# Designing a nanobody against RPABC3

The target is RPABC3 from asterids, a subunit of DNA-directed RNA polymerases I, II and III.

Target sequence: MAQLYFDDVIKVHEIDDKKYDKVSRIKAQSEELDMSLVLDVNTEIYPICVKDRFRMVLSKSLYPDGSAVTELNPQDQKKSLADKFEYVMHGLLYKMSEDTSGRDPSAEVYISFGGLQMMLKGNPTKIGKYNVDEKLFLLMRRL

Starting nanobody, numbered sequentially: DVQLVESGGGLVQPGGSLRLSCAASESISRFFAMAWYRQGPGEQRELVAVIYSSGSTSYADSVKGRFTISRDNAKNMVYLLMSNLRPEDTAVYYCNRPDDDPWGQGTQVTVSS

All structures and outcomes here are computed predictions, untested by experiment.

## Round 1: F32I

With F32I, would you expect a stronger or weaker binder?

Result: Much weaker, by prediction. In the nanobody's CDR1, F32 lies against target M96, S97, E98, A107 and I127. Isoleucine yields no reliable pose, suggesting that hydrophobicity alone cannot replace the broad, flat ring.

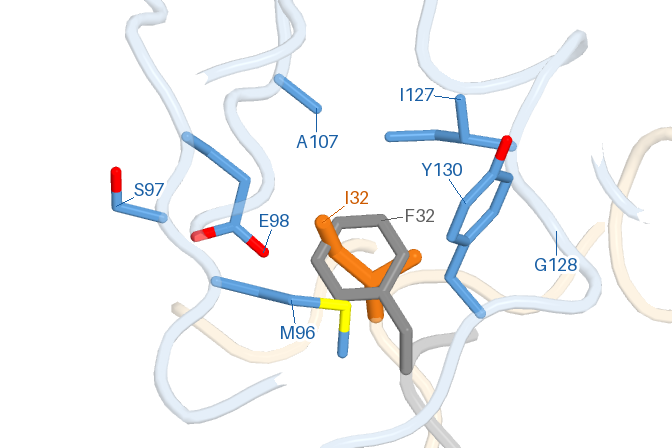
F32I near target M96, A107 and I127, with the old side chain gray, the new one orange and target residues blue. In every panel, a dashed line is a polar contact in that particular model; some don't hold up in repeat predictions, and the text doesn't count them.

## Round 2: Y52D

Does Y52D make the modelled association less stable?

Result: Yes, far less stable. Y52 in CDR2 rests on target E98, T100 and P124, and with aspartate no convincing complex forms. The short acid probably loses that packing while repelling E98.

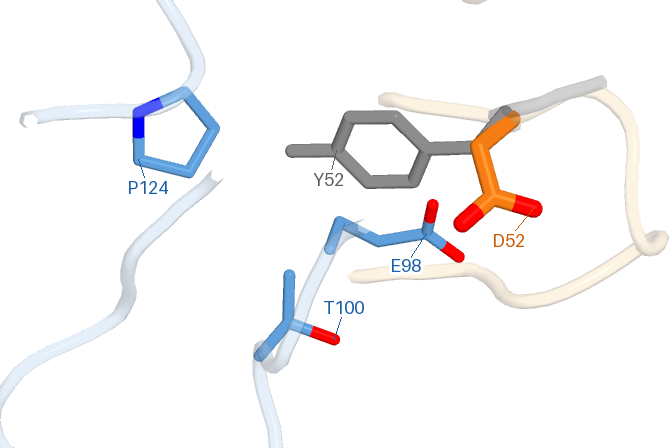
Y52D overlaid on the earlier pose, near target E98, T100 and P124.

## Round 3: R30K + Y52V

Does R30K + Y52V leave predicted binding unchanged?

Result: No, it drops sharply. Binder R30 originally hydrogen-bonds to the backbone of target V132 and D133, but the variant has no dependable pose. Valine may be too short to replace Y52, though either substitution could be responsible.

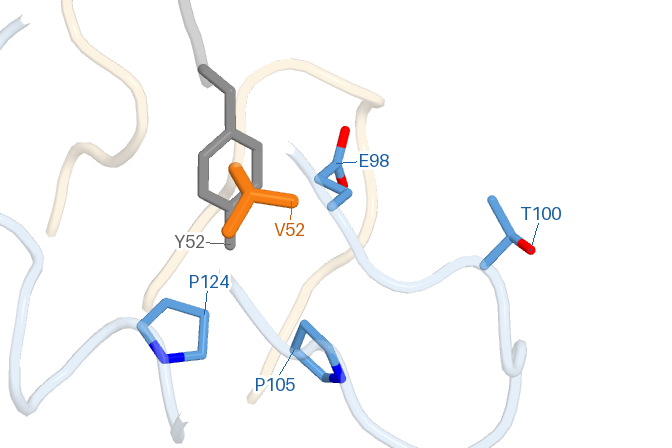
Y52V near target E98, T100 and P124.

## Round 4: Y52K + D101H

Is Y52K + D101H predicted to hold the target as well as before?

Result: No, far less well. The nanobody's placement becomes uncertain. Its D101 has no consistent target contact to lose, so suspicion falls on trading the Y52 ring for a flexible, charged chain.

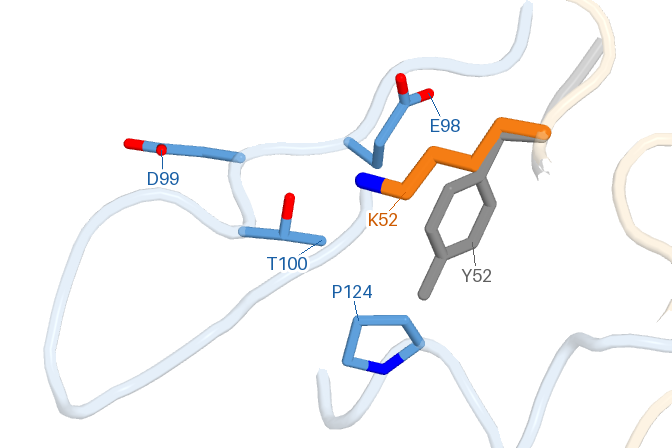
Y52K overlaid on the earlier pose, near target E98, T100 and P124.

## Round 5: F32N + D99E

Should F32N + D99E count as a downgrade?

Result: Yes, a large predicted downgrade. Asparagine puts a small polar group where F32 meets several nonpolar target residues, while glutamate lengthens a CDR3 side chain touching target K126. No credible pose emerges, plausibly because the ring is gone, but the effects are not separated.

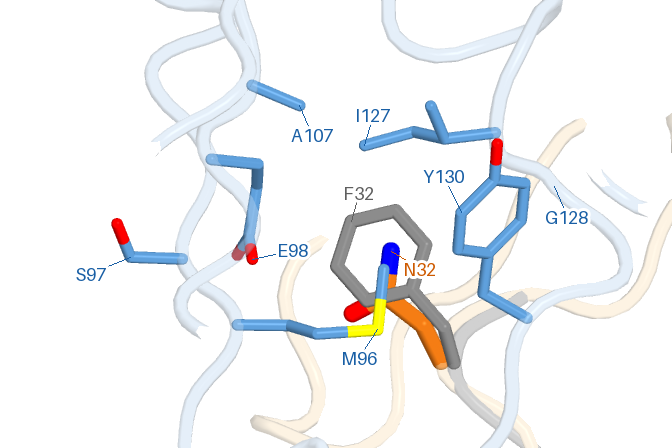
F32N overlaid on the earlier pose, near target M96, A107 and I127.

## Round 6: Y52S

Would Y52S make a stronger or weaker binder?

Result: A much weaker one in the prediction, with no reliable pose. Serine keeps a hydroxyl but lacks tyrosine's ring and reach, which seem necessary to cover target T100 and P124.

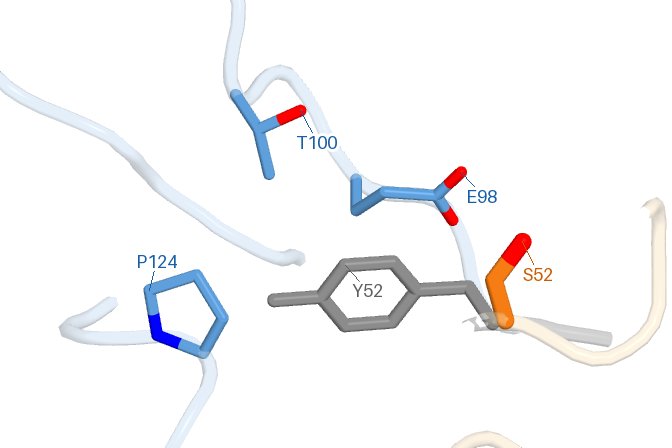
Y52S overlaid on the earlier pose, near target E98, T100 and P124.

## Round 7: A33L

Does A33L destabilize the modelled complex?

Result: No, it becomes more stable. A33 in CDR1 only grazes target G128, whereas leucine packs against both G128 and P124, probably filling spare space. Binder S56 and R97 also gain packing, on target E98 and G128 respectively.

In exchange, binder R30 and F32 lose backbone hydrogen bonds to target V132 and Y130, and binder F31 eases off target N131. The A33L variant becomes the working design.

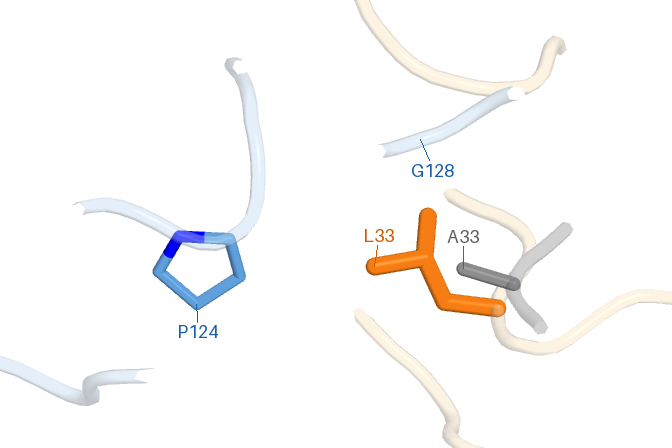
A33L near target P124 and G128.

## Round 8: S58T + P98D

Is predicted binding unchanged by S58T + P98D?

Result: No, it goes up. In CDR2, S58 merely brushes target P105, while threonine, with its extra methyl, packs against P105 and T100. In CDR3, P98 rests on target T125 and G128. Its replacement, aspartate, hydrogen-bonds to the backbone of target G128 and K129 and forms a salt bridge with that lysine.

Target T125 also gains packing from framework L47 and hydrogen bonds from binder D99, although binder F32, L33 and S56 each lose some packing. Either substitution could drive the gain, and both carry forward.

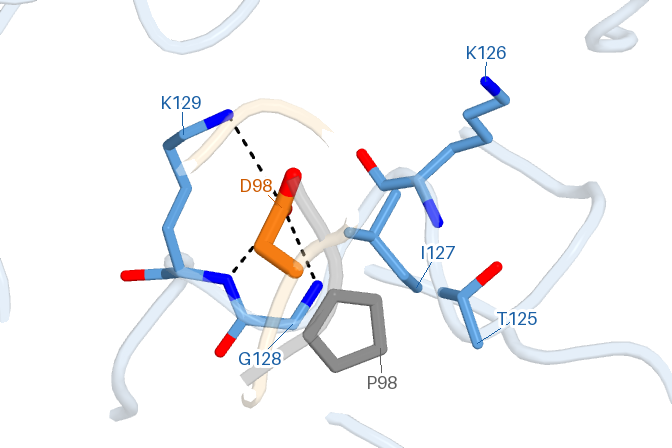
P98D near target T125, G128 and K129.

## Round 9: F31M + D101Y

Is F31M + D101Y expected to hold on as well as the working design?

Result: Yes, and even better. Binder D101 hardly reaches target K129, but tyrosine lies against it, a natural pairing of a ring with lysine's long carbon chain. Binder F31 only skims target N131, and methionine makes no lasting contact.

Binder F32 and L33 regain their packing on target I127 and G128, and binder R97 adds a hydrogen bond to the G128 backbone. Tyrosine looks the likelier contributor but is not tested alone. Both substitutions stay.

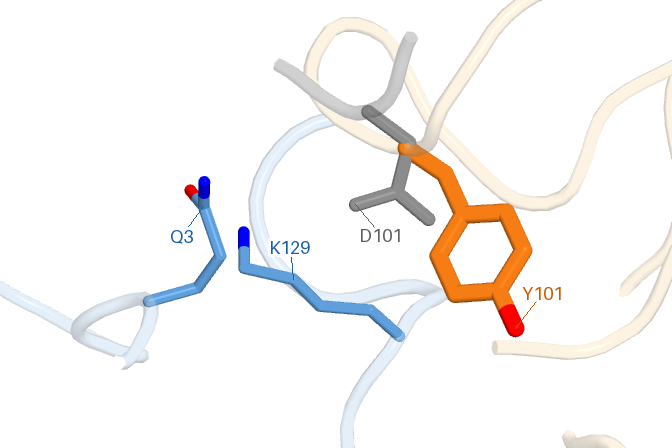
D101Y near target Q3 and K129.

## Round 10: F32L + T58G

Is F32L + T58G a step down from the working design?

Result: Yes, a big one in the prediction. Leucine keeps target M96 and A107 and picks up P124, but gives up S97, E98 and I127. Glycine loses threonine's contacts with target T100 and P105. New hydrogen bonds from binder R30 and R97 apparently cannot offset thinner packing at both sites.

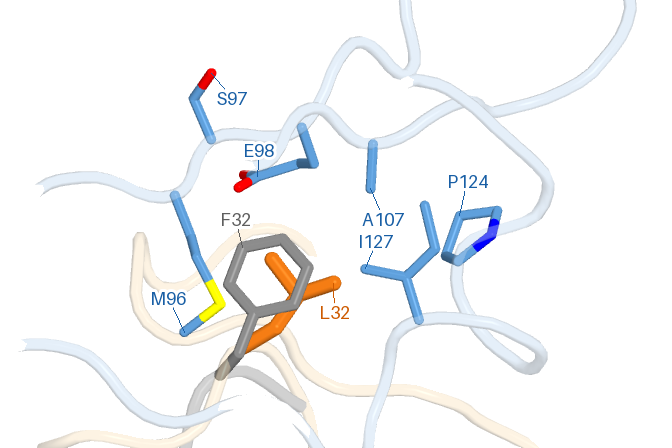
F32L near target M96, A107 and P124.

## Round 11: L33G + Y101D

Would you call L33G + Y101D a stronger or weaker binder?

Result: Far weaker, as modelled, with no settled pose. The pair removes the leucine against target P124 and G128 and the ring against target K129. Both losses may matter, and glycine may also loosen CDR1.

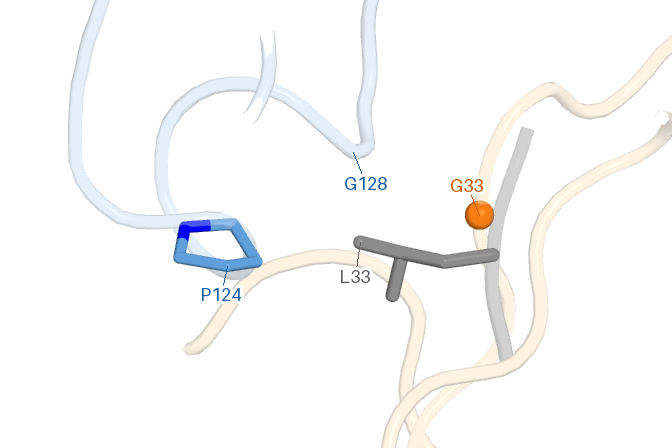
L33G near target P124 and G128.

## Round 12: F32Y

Does F32Y lower the predicted stability of the association?

Result: Yes, it is less stable. Tyrosine still packs against target M96, E98 and A107 and adds hydrogen bonds to S97 and E98, but loses packing on S97 and I127. Binder R97 also loses its bond to target G128. Accommodating the hydroxyl seems to cost more than the new bonds repay.

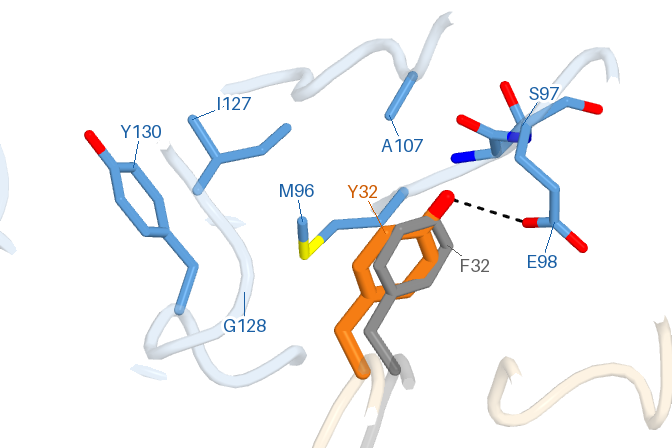
F32Y near target M96, S97, E98 and I127.

## Round 13: L33K + S56T

Does computed binding stay the same with L33K + S56T?

Result: No, it falls steeply, and no trustworthy pose remains. Lysine brings a charge to leucine's spot against target P124 and G128, probably a poor match. Threonine might also disturb the hydrogen bond from binder S56 to target E98.

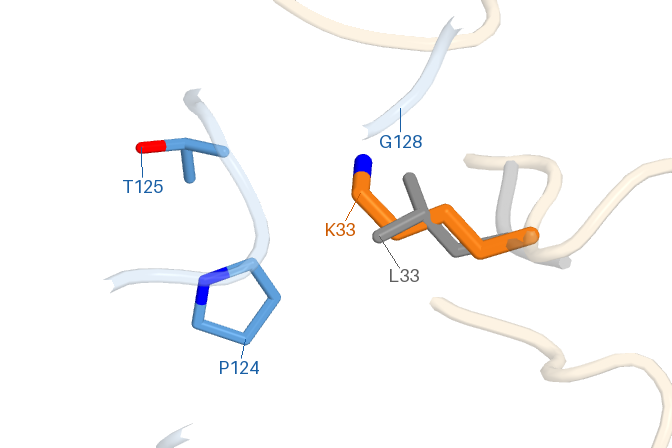
L33K near target P124, T125 and G128.

## Round 14: D99E

Does the D99E variant keep its predicted grip on the target?

Result: No, it holds on less well. Glutamate preserves aspartate's hydrogen bonds to target T125, but the salt bridge with target K126 gives way to simple packing. Binder F32 and L33 lose contacts too. The charge is identical, so the extra length is the likely problem.

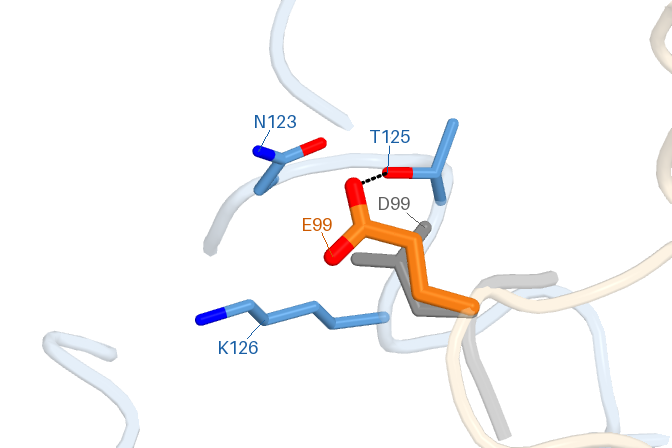
D99E near target T125 and K126.

## Round 15: R97E

Should we consider R97E a downgrade?

Result: Yes, a severe one by prediction. Binder R97 hydrogen-bonds to target N131 and the G128 backbone while lying along K129. With glutamate, the complex cannot be modelled confidently. An acid near lysine may look attractive, but arginine's reach and hydrogen-bond donors appear to matter more.

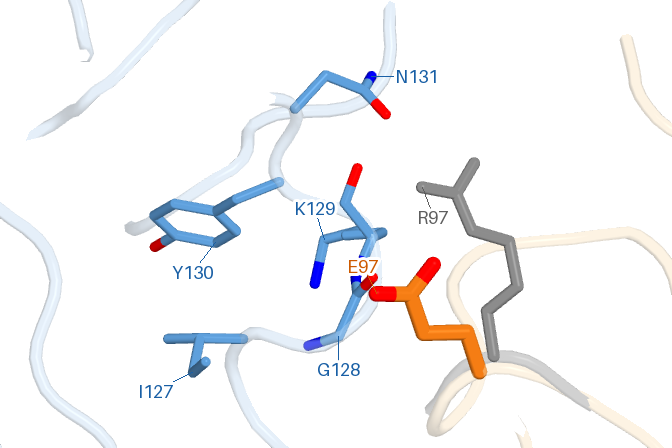
R97E overlaid on the earlier pose, near target G128, K129 and N131.

## Round 16: Y52R + D99Y

Would Y52R + D99Y strengthen or weaken binding?

Result: It greatly weakens predicted binding, leaving no clear pose. Arginine replaces the ring against target E98, T100 and P124, and tyrosine cannot form a salt bridge with target K126. Either loss could explain the outcome.

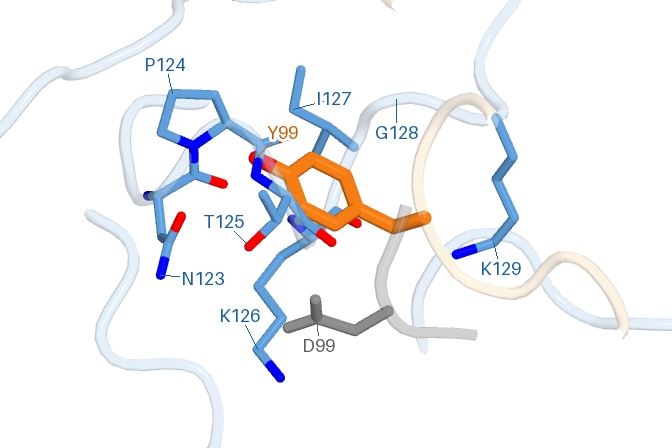
D99Y overlaid on the earlier pose, near target T125 and K126.

## Round 17: S54D + D99L

Is the modelled association less stable with S54D + D99L?

Result: Yes, much less, with no convincing placement. Binder S54 hydrogen-bonds to target E98, which would probably repel an aspartate. Leucine meanwhile removes the acid beside target T125 and K126. Their separate effects are unknown.

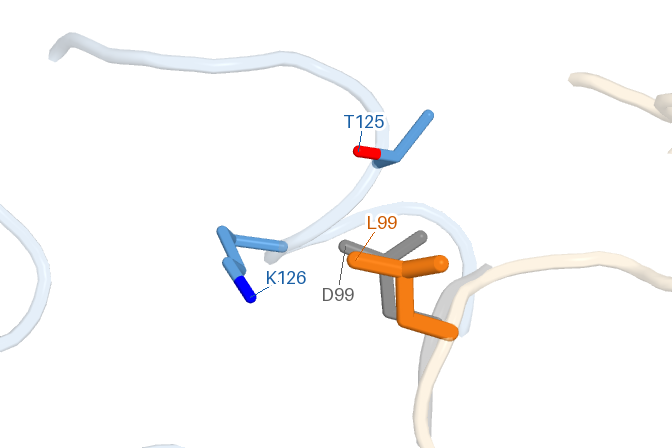
D99L overlaid on the earlier pose, near target T125 and K126.

## Round 18: L33Y

Does L33Y leave predicted binding where it is?

Result: No, it goes far down, and the pose becomes unreliable. Tyrosine is probably too bulky for the space leucine fills against target P124 and G128.

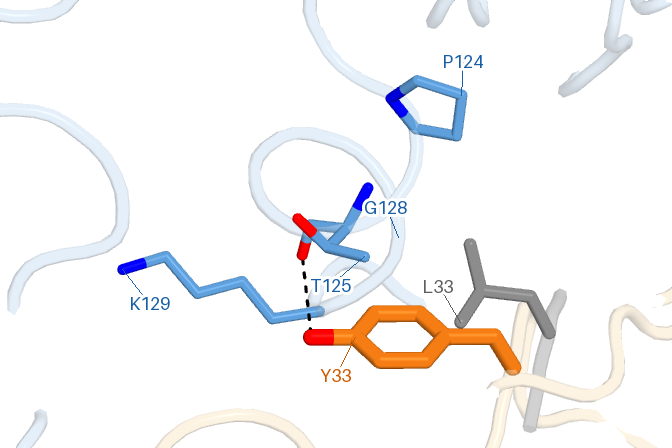
L33Y near target P124, T125 and G128.

## The final design

The best design comes from round 9 and carries F31M + A33L + S58T + P98D + D101Y. It is predicted to bind far better than the starting nanobody, with a confidently modelled interface.

Final sequence: DVQLVESGGGLVQPGGSLRLSCAASESISRMFLMAWYRQGPGEQRELVAVIYSSGSTTYADSVKGRFTISRDNAKNMVYLLMSNLRPEDTAVYYCNRDDDYPWGQGTQVTVSS

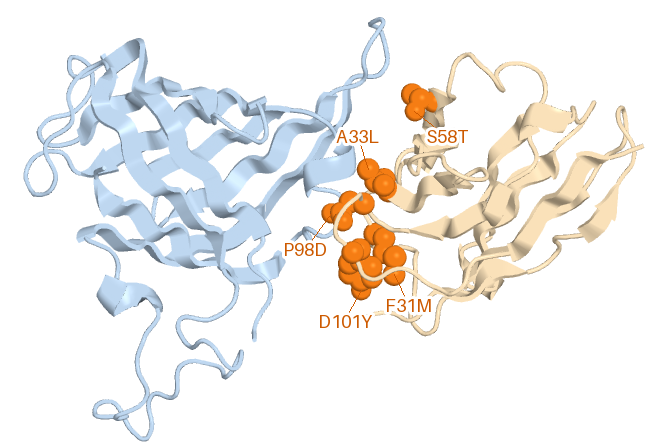
The final complex, with the target pale blue, the binder pale orange and side chains that differ from the start as orange spheres.

## What this target wants from a binder

In CDR1 and CDR2, the predictions favor closely fitted packing: phenylalanine at 32 against target M96, A107 and I127, tyrosine at 52 across target E98, T100 and P124, and a medium-sized nonpolar leucine at 33. Small hydroxyl side chains at 54 and 56 hydrogen-bond to target E98.

In CDR3, they favor arginine at 97 for hydrogen bonding and a short acid at 99 beside target T125 and K126. Binder D98 and Y101 engage target K129, while T58 in CDR2 covers target T100 and P105, though these three are supported only by paired substitutions.

The predictions argue against replacing either ring at 32 or 52, even with tyrosine at 32, and against a tiny or bulky residue at 33, reversing the charge at 97 or lengthening the acid at 99. Charges at 33 and 54 also look risky, on less direct evidence.